Target, a tRNA-binding domain-containing protein: MNRLKERTDYETFQKLDIRIGRIISVDSFPEARKPAYKLKIYFGDDIGILNSSAQITNYKPEDLLGRLVVAVVNFPPKRVANFISQVLVLGSITKDGVKLLSVDEGAVPGDYVA

Starting binder, a nanobody (VHH): QVQLQESGGGLVQAGGSLRLSCTTSGRTSSITGMSWFRQAPGEEREFVGAILLEVDATYYADSVKGRFTISRDNAKNTFYLQMNSLKTEDTAVYYCAAVRGGGGPSPSSVRYWGQGTQVTVSS

A model of the two together, with the target as the first chain:
Amino acid sequence: MNRLKERTDYETFQKLDIRIGRIISVDSFPEARKPAYKLKIYFGDDIGILNSSAQITNYKPEDLLGRLVVAVVNFPPKRVANFISQVLVLGSITKDGVKLLSVDEGAVPGDYVA
Amino acid sequence: QVQLQESGGGLVQAGGSLRLSCTTSGRTSSITGMSWFRQAPGEEREFVGAILLEVDATYYADSVKGRFTISRDNAKNTFYLQMNSLKTEDTAVYYCAAVRGGGGPSPSSVRYWGQGTQVTVSS
Repeated sequence: MNRLKERTDYETFQKLDIRIGRIISVDSFPEARKPAYKLKIYFGDDIGILNSSAQITNYKPEDLLGRLVVAVVNFPPKRVANFISQVLVLGSITKDGVKLLSVDEGAVPGDYVA
Repeated sequence: QVQLQESGGGLVQAGGSLRLSCTTSGRTSSITGMSWFRQAPGEEREFVGAILLEVDATYYADSVKGRFTISRDNAKNTFYLQMNSLKTEDTAVYYCAAVRGGGGPSPSSVRYWGQGTQVTVSS
């Protein structure tokens, strides 16, 4: 059931640090309970490179490498098996897997998302 | 506009090495990566490998991992494909390509193509 979540406010939304990043590495993650990749994502020079565990094995690695993604970068690090995941890559949750958000040409790693 | 010119192709015996060059001119900020593709007669173009310009990260097709290496020389506006341990199945026309921002390294994501250079690997 996909009911509307409880109302919130703009101040709460602004606590999330959401950035554009570029996937620079995609590795297999056989230790994960659900199928996932280990990603390295570049968020510009101020933030640098952060790690993510992402359940996007519906994509081939070659279709992910170099791709711009939308991610929340300010959650506490999370241990997934033997890996520390630092960011949450955002996408549409579908029956066929996660479908990644896209951004127009011209966006660059480190751009804020509002 | 970006213009791309490959060079360094030729005939080489299996097990040998060859280095291809891709010289760029008219560089733009919209180009986020440089890729190598290859096409054998009667086949579709096949991704070989790419370099992401922001961090010099490289990635390769499984068929060439460990044998091919991409590098660049910014002073010469040149990208290289070092091909080692060549096999007869590596015979193809090799293309360098500049990819669009936000896209992966598929042929449909390529914004600019070079003209290609022939590599022939003999047994």

The site on the target centres on strand residues R22 to D27, Y42 and G66 to L68, together with L65 in a loop. Around them lie helical E62 and D63 and loop residues V103 to E105 and P109, so the surface mixes nonpolar side chains with charged ones, mostly acidic.

All structures and binding effects here come from computer modelling, and none has been measured. Residues are numbered sequentially along each chain, not by an antibody scheme. Each trial mutates the incumbent, the best design so far. At first this is the starting nanobody, which has no reliable modelled position on the target.

## Trial 1

T32S in CDR1 and L52D in CDR2 are together predicted to be harmful. One removes a methyl group and the other exchanges a hydrophobic side chain for an acid. Neither design can be placed with confidence, so there are no contacts to explain the difference. The starting design stays.

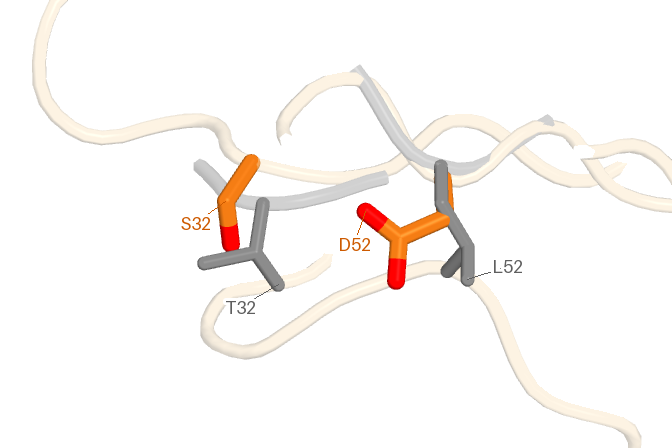
L52D and T32S with the old binder laid onto the new pose, old side chains gray and new ones orange; no target residue (blue in close-ups) is near enough to draw. Only one of the repeated predictions is pictured each time, with dashes for its possible hydrogen bonds; only those that persist from model to model count as bonds in the text.

## Trial 2

L52F in CDR2 comes with G102T, G103R and S106R in CDR3, and predicted binding is much stronger. A well-defined complex appears. Binder F52 lies against target I24, L65 and G66, a nonpolar patch suited to an aromatic ring. Binder T102 hydrogen-bonds backbone to backbone with target L68 and rests against L68 and V103.

Binder R106 forms a salt bridge with target D63, whereas binder R103 sits near the like charge of target R67. This trial alone cannot divide the credit. All four mutations enter the incumbent.

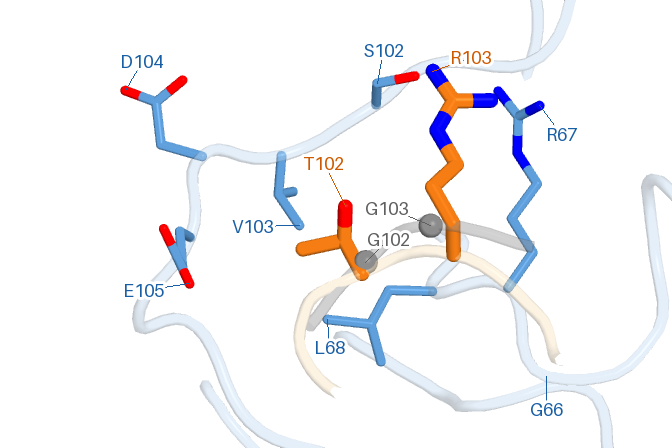
G102T and G103R beside target G66 to L68 and S102 to E105.

## Trial 3

With V55I in CDR2 and R100G and R103H in CDR3, predicted binding is reduced. Binder I55 keeps valine's contacts with target Y42 and I49 but loses I24. Binder G100 gives up a faint touch on target E105, and its neighbour G101 loses a backbone hydrogen bond to target R22.

Binder H103 now hydrogen-bonds to target R67, and binder R111 gains a salt bridge with target E105, but these apparently do not offset the losses. The incumbent stands.

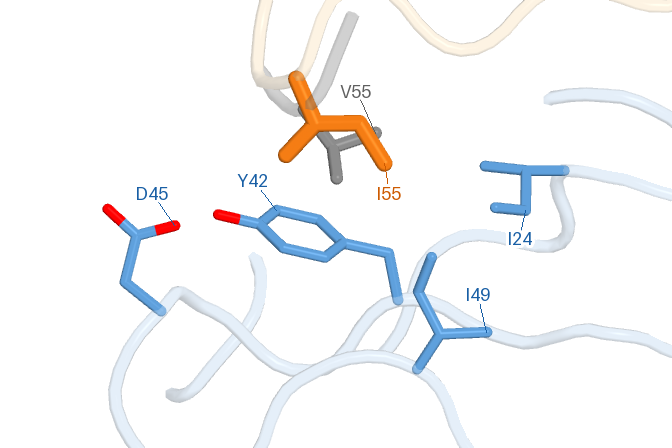
V55I with target I24, Y42, D45 and I49.

## Trial 4

R103L, alone in CDR3, is predicted to be very damaging. Leucine removes the positive charge near target R67 and only grazes target L65 and G66. Elsewhere, binder R106 settles against target D63, while binder V55 parts from target I49. These shifts do not explain so large a drop, but they warn that removing an apparent repulsion need not help. R103 is retained.

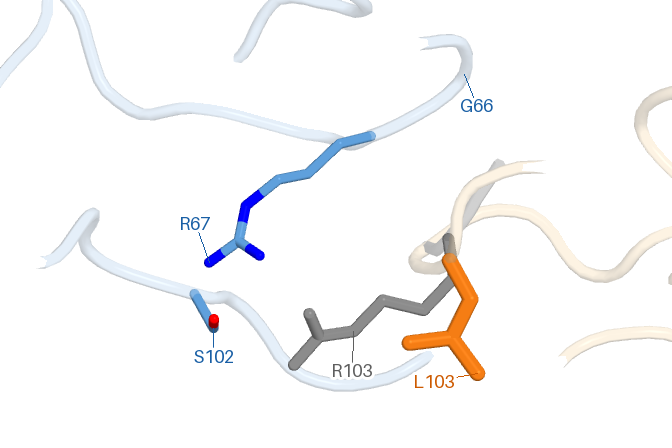
R103L with target G66, R67 and S102.

## Trial 5

F52V in CDR2 is predicted to destabilize the complex severely. Phenylalanine covers target I24, L65 and G66, but with valine the binder can no longer be placed reliably. As a single mutation, this isolates the importance of F52. Both side chains are hydrophobic, so valine is probably too small to span the patch. It is not kept.

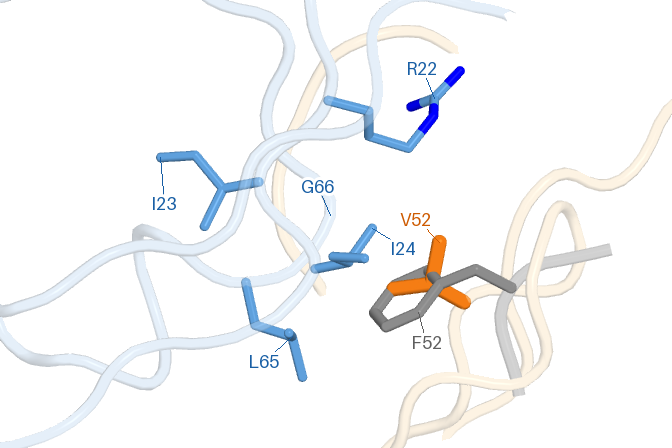
F52V with target R22 to I24, L65 and G66.

## Trial 6

F52I in CDR2, with R100K and R106N in CDR3, makes predicted binding weaker. Binder I52 still reaches target I24 and G66 but misses L65. Neutral N106 in the binder merely brushes target D63, where arginine makes a salt bridge, while binder K100 makes closer contact with target E105.

Binder F47 also leaves target L65, binder V55 leaves target I49, and binder Y59 leaves target S25. Looser packing and the lost charge pair may both contribute. The incumbent is unchanged.

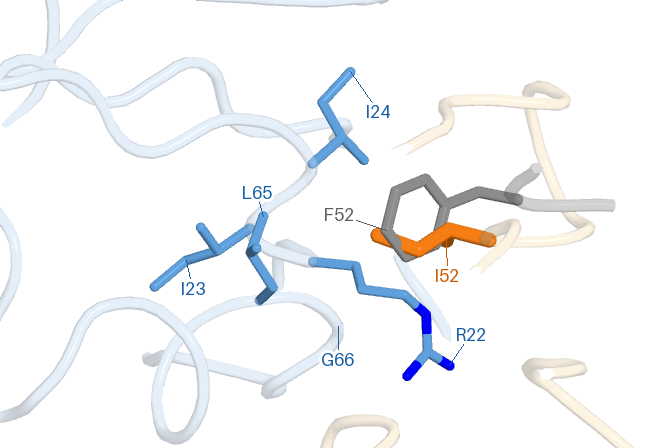
F52I beside target R22 to I24, L65 and G66.

## Trial 7

T32Y in CDR1 with P105V and V110I in CDR3 is predicted to be advantageous. Binder Y32 keeps threonine's contact with target R22 and extends to G66, touching it and hydrogen-bonding to its backbone. Binder V105 stays against target L65 and adds a backbone-to-backbone hydrogen bond with it, plausibly because valine has the amide hydrogen that proline lacks.

Binder T102 also gains a hydrogen bond to the backbone of target V103. Binder position 110 makes no lasting contact either way. The mutations are carried forward as a set, their separate effects unknown.

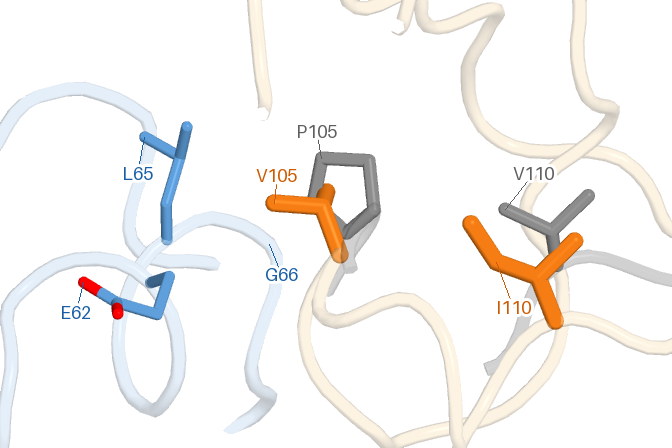
P105V and V110I with target E62, L65 and G66.

## Trial 8

F52Y in CDR2 joins R103I, G104L and R106G in CDR3, and predicted binding is far weaker. The variant has no dependable pose. It adds a hydroxyl to the ring facing target I24 and L65, puts bulk where binder G104 skims the target, and removes both arginines, including the partner of target D63. Any of these could be responsible, and none is adopted.

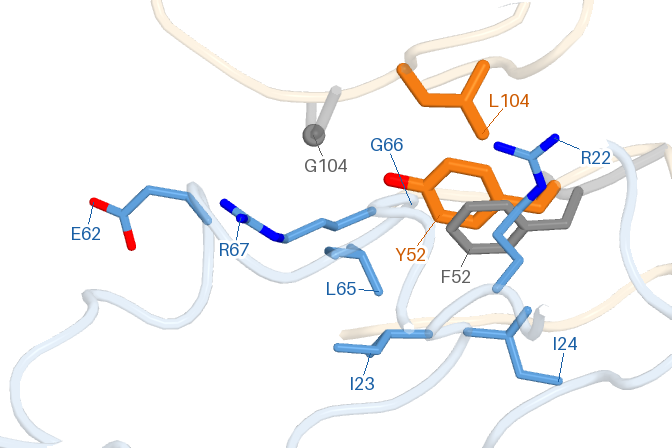
F52Y and G104L with target R22 to I24, E62 and L65 to R67.

## Trial 9

The single CDR3 mutation G101H is predicted to be harmful. Glycine's backbone hydrogen bond to target R22 gives way to glancing contact with R22 and G66. Binder Y32 stops packing against target G66, and binder T102 loses both its packing and its hydrogen bond with target V103, though binder R106 gains contact with target E62. A side chain here seems to disturb the loop's fit, and glycine stays.

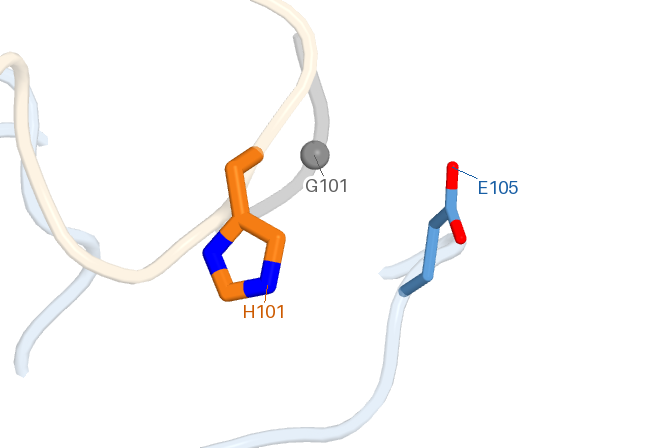
G101H with target E105.

## Trial 10

V55N and Y59L in CDR2, plus V105N in CDR3, greatly reduce predicted binding. No trustworthy complex emerges. In the incumbent, V55 rests on target Y42 and V105 on target L65, nonpolar contacts that asparagine would probably serve poorly. Binder Y59 lies across target S25, V26 and L65 and hydrogen-bonds to the V26 backbone, which a leucine side chain cannot do. The set is dropped.

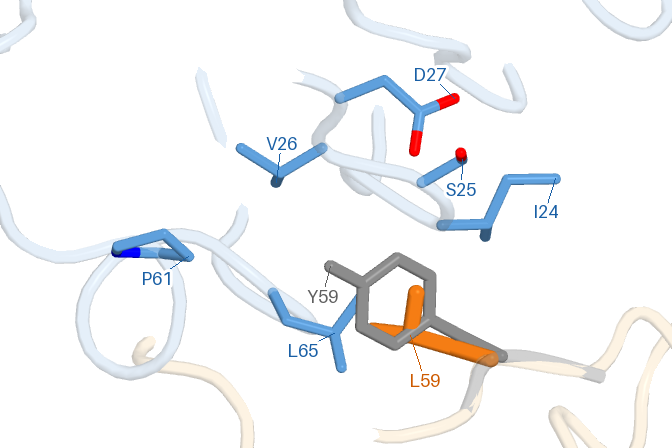
Y59L, with the variant laid onto the incumbent's pose, beside target I24 to D27, P61 and L65.

## Trial 11

Together, F52Q and E54Y in CDR2 and T102E in CDR3 are predicted to be highly damaging. The binder's placement becomes uncertain, so only the old contacts offer clues. Glutamine replaces the ring on the nonpolar patch, tyrosine cannot keep binder E54's salt bridge with target R22, and glutamate at 102 would bring an acid near target E105. The incumbent remains.

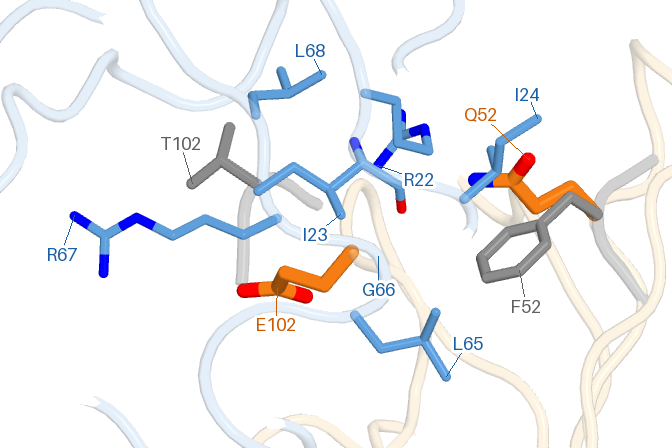
T102E and F52Q, with the variant laid onto the incumbent's pose, beside target R22 to I24 and L65 to L68.

## Trial 12

Combining F52T in CDR2 with G101K and R106N in CDR3 is predicted to destabilize the complex greatly. The variant has no clear binding position. It gives up the aromatic cover of target I24 and L65, the glycine that bonds to target R22, and the salt bridge to target D63. Earlier single mutations make 52 and 101 plausible culprits, but their shares are unresolved. Nothing is carried forward.

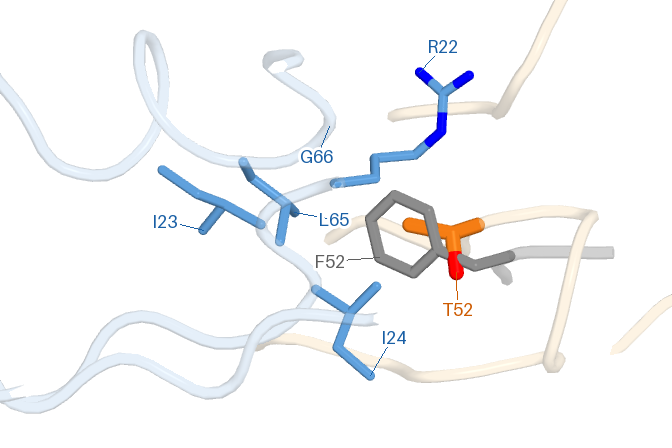
F52T with target R22 to I24, L65 and G66.

## Trial 13

S30D and G33A, both in CDR1, are predicted to be helpful. Neither position holds a steady contact with the target before or after. Binder F52 gains contact with target R22, while binder E54 loses its packing on target R22 and P109 and its salt bridge to R22. The contacts do not readily explain the gain; an indirect effect on loop shape is possible. Both mutations join the incumbent.

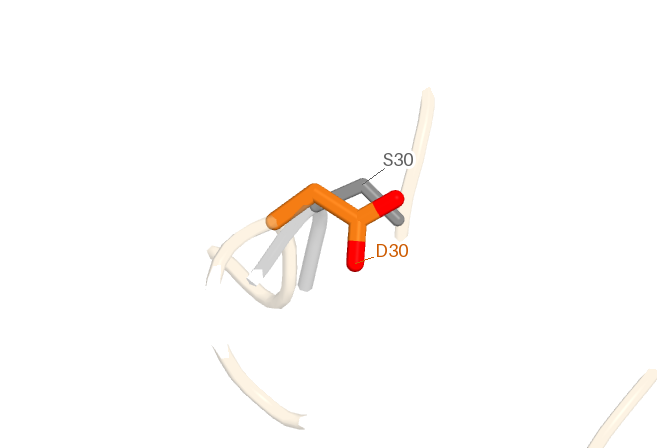
S30D, with no target residue near enough to draw.

## Trial 14

After Y59W in CDR2 and G101E, G104Y and R106P in CDR3, predicted binding is sharply reduced. No convincing pose remains. Tryptophan lacks the hydroxyl that probably links binder Y59 to the backbone of target V26. Two glycines close to the target acquire large side chains, and proline removes the charge that pairs with target D63. The causes cannot be separated, and the incumbent holds.

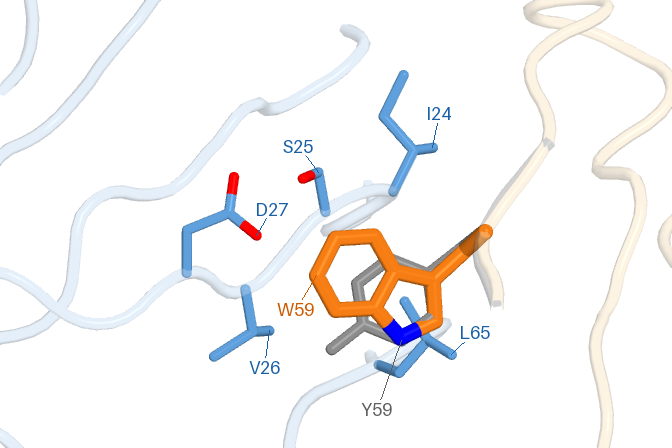
Y59W, with the variant laid onto the incumbent's pose, beside target I24 to D27 and L65.

## Trial 15

A57S in CDR2 with T102G and P107E in CDR3 is predicted to be damaging. Binder G102 preserves the backbone pairing with target L68, but loses threonine's packing against target L68 and E105 and its hydrogen bond to the V103 backbone. Binder position 57 still just grazes target I24, and binder position 107 still has no steady contact. The threonine is the visible loss, although removing proline could also loosen the loop. The variant is set aside.

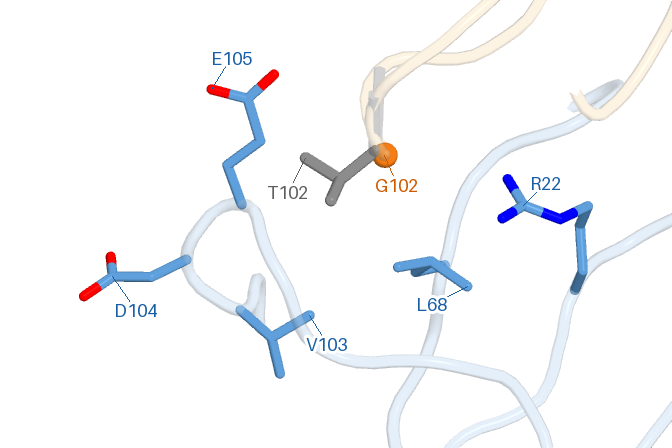
T102G with target R22, L68 and V103 to E105.

## Trial 16

Y32F in CDR1 and G104K in CDR3 leave predicted binding weaker. Binder F32 still touches target R22 and G66 but, lacking the hydroxyl, makes no hydrogen bond to G66. Binder K104 reaches target D63 while bringing its positive charge near target R67.

Binder T102 loses its backbone pairing with target L68, and binder D30 approaches the like charge of target E105. Binder E54 regains its packing and salt bridge with target R22, apparently too little to compensate. Neither mutation is kept.

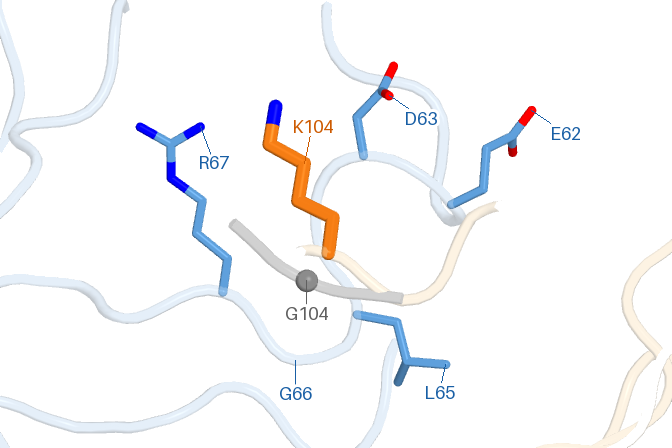
G104K with target E62, D63 and L65 to R67.

## Trial 17

S109N in CDR3 is predicted to stabilize the complex. Neither serine nor asparagine makes steady contact with the target. However, binder V105 and R106 both gain backbone-to-backbone hydrogen bonds with target E62, and R106 also nestles against it. Asparagine may favor a loop shape that presents this stretch of backbone to the target helix. The mutation is kept.

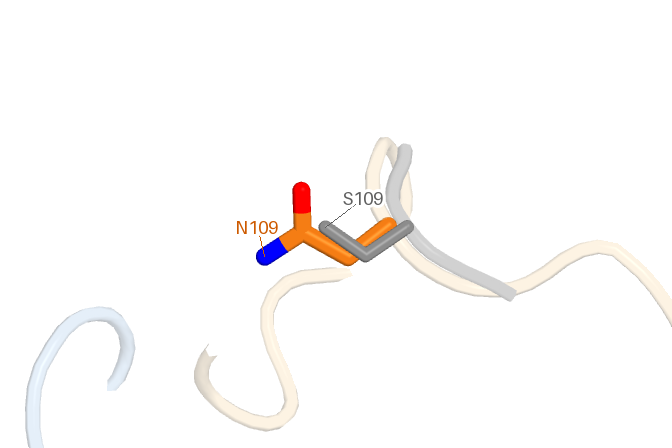
S109N, with no target residue close enough to show.

## The final design

The best design overall carries S30D, T32Y, G33A, L52F, G102T, G103R, P105V, S106R, S109N and V110I. Its predicted binding is far stronger than that of the start, and its interface is modelled with confidence.

Final sequence: QVQLQESGGGLVQAGGSLRLSCTTSGRTSDIYAMSWFRQAPGEEREFVGAIFLEVDATYYADSVKGRFTISRDNAKNTFYLQMNSLKTEDTAVYYCAAVRGTRGVRPSNIRYWGQGTQVTVSS

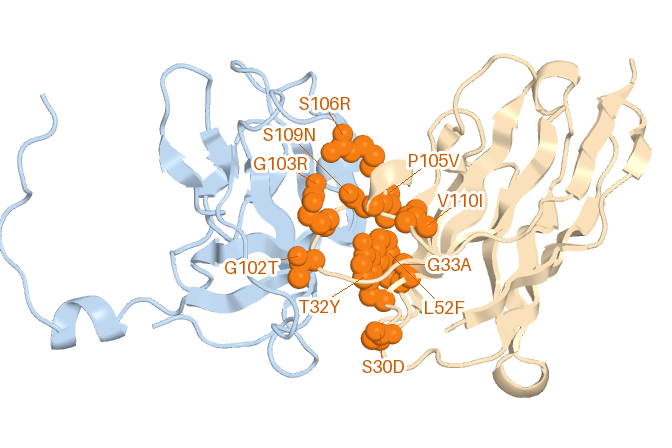
The whole final complex, target pale blue and binder pale orange, with side chains that differ from the start as orange spheres.

## What this target wants

The predictions favor a binder that covers the nonpolar patch at target I24, L65 and G66. Phenylalanine at binder 52 has the clearest support, and binder F47 in the framework, Y59 and V105 also gather on target L65. Binder E54 and V55 extend the packing to target Y42.

They also favor hydrogen bonds to the target's backbone. Tyrosines at binder 32 and 59 reach target G66 and V26, respectively. In CDR3, threonine at 102 engages target L68 and V103, the V105 backbone pairs with target L65 and E62, and the R106 backbone also meets E62. Glycines at binder 101 and 104 appear to allow this close approach, with direct evidence only for 101.

Positive side chains suit the acidic edge, where binder R106 pairs with target D63 and framework K65 with target D27. Arginine is also favored over leucine at binder 103, despite the nearby target R67. Residues without steady contacts can matter too, as binder N109 shows.

The predictions argue against shrinking binder F52, adding bulk at G101 or replacing R103 with an aliphatic residue. Less directly, since these changes come only in combinations, they disfavor polar residues at binder 52, 55 and 105, large ones at 104, and the loss of the tyrosine hydroxyls, the T102 side chain or the R106 charge.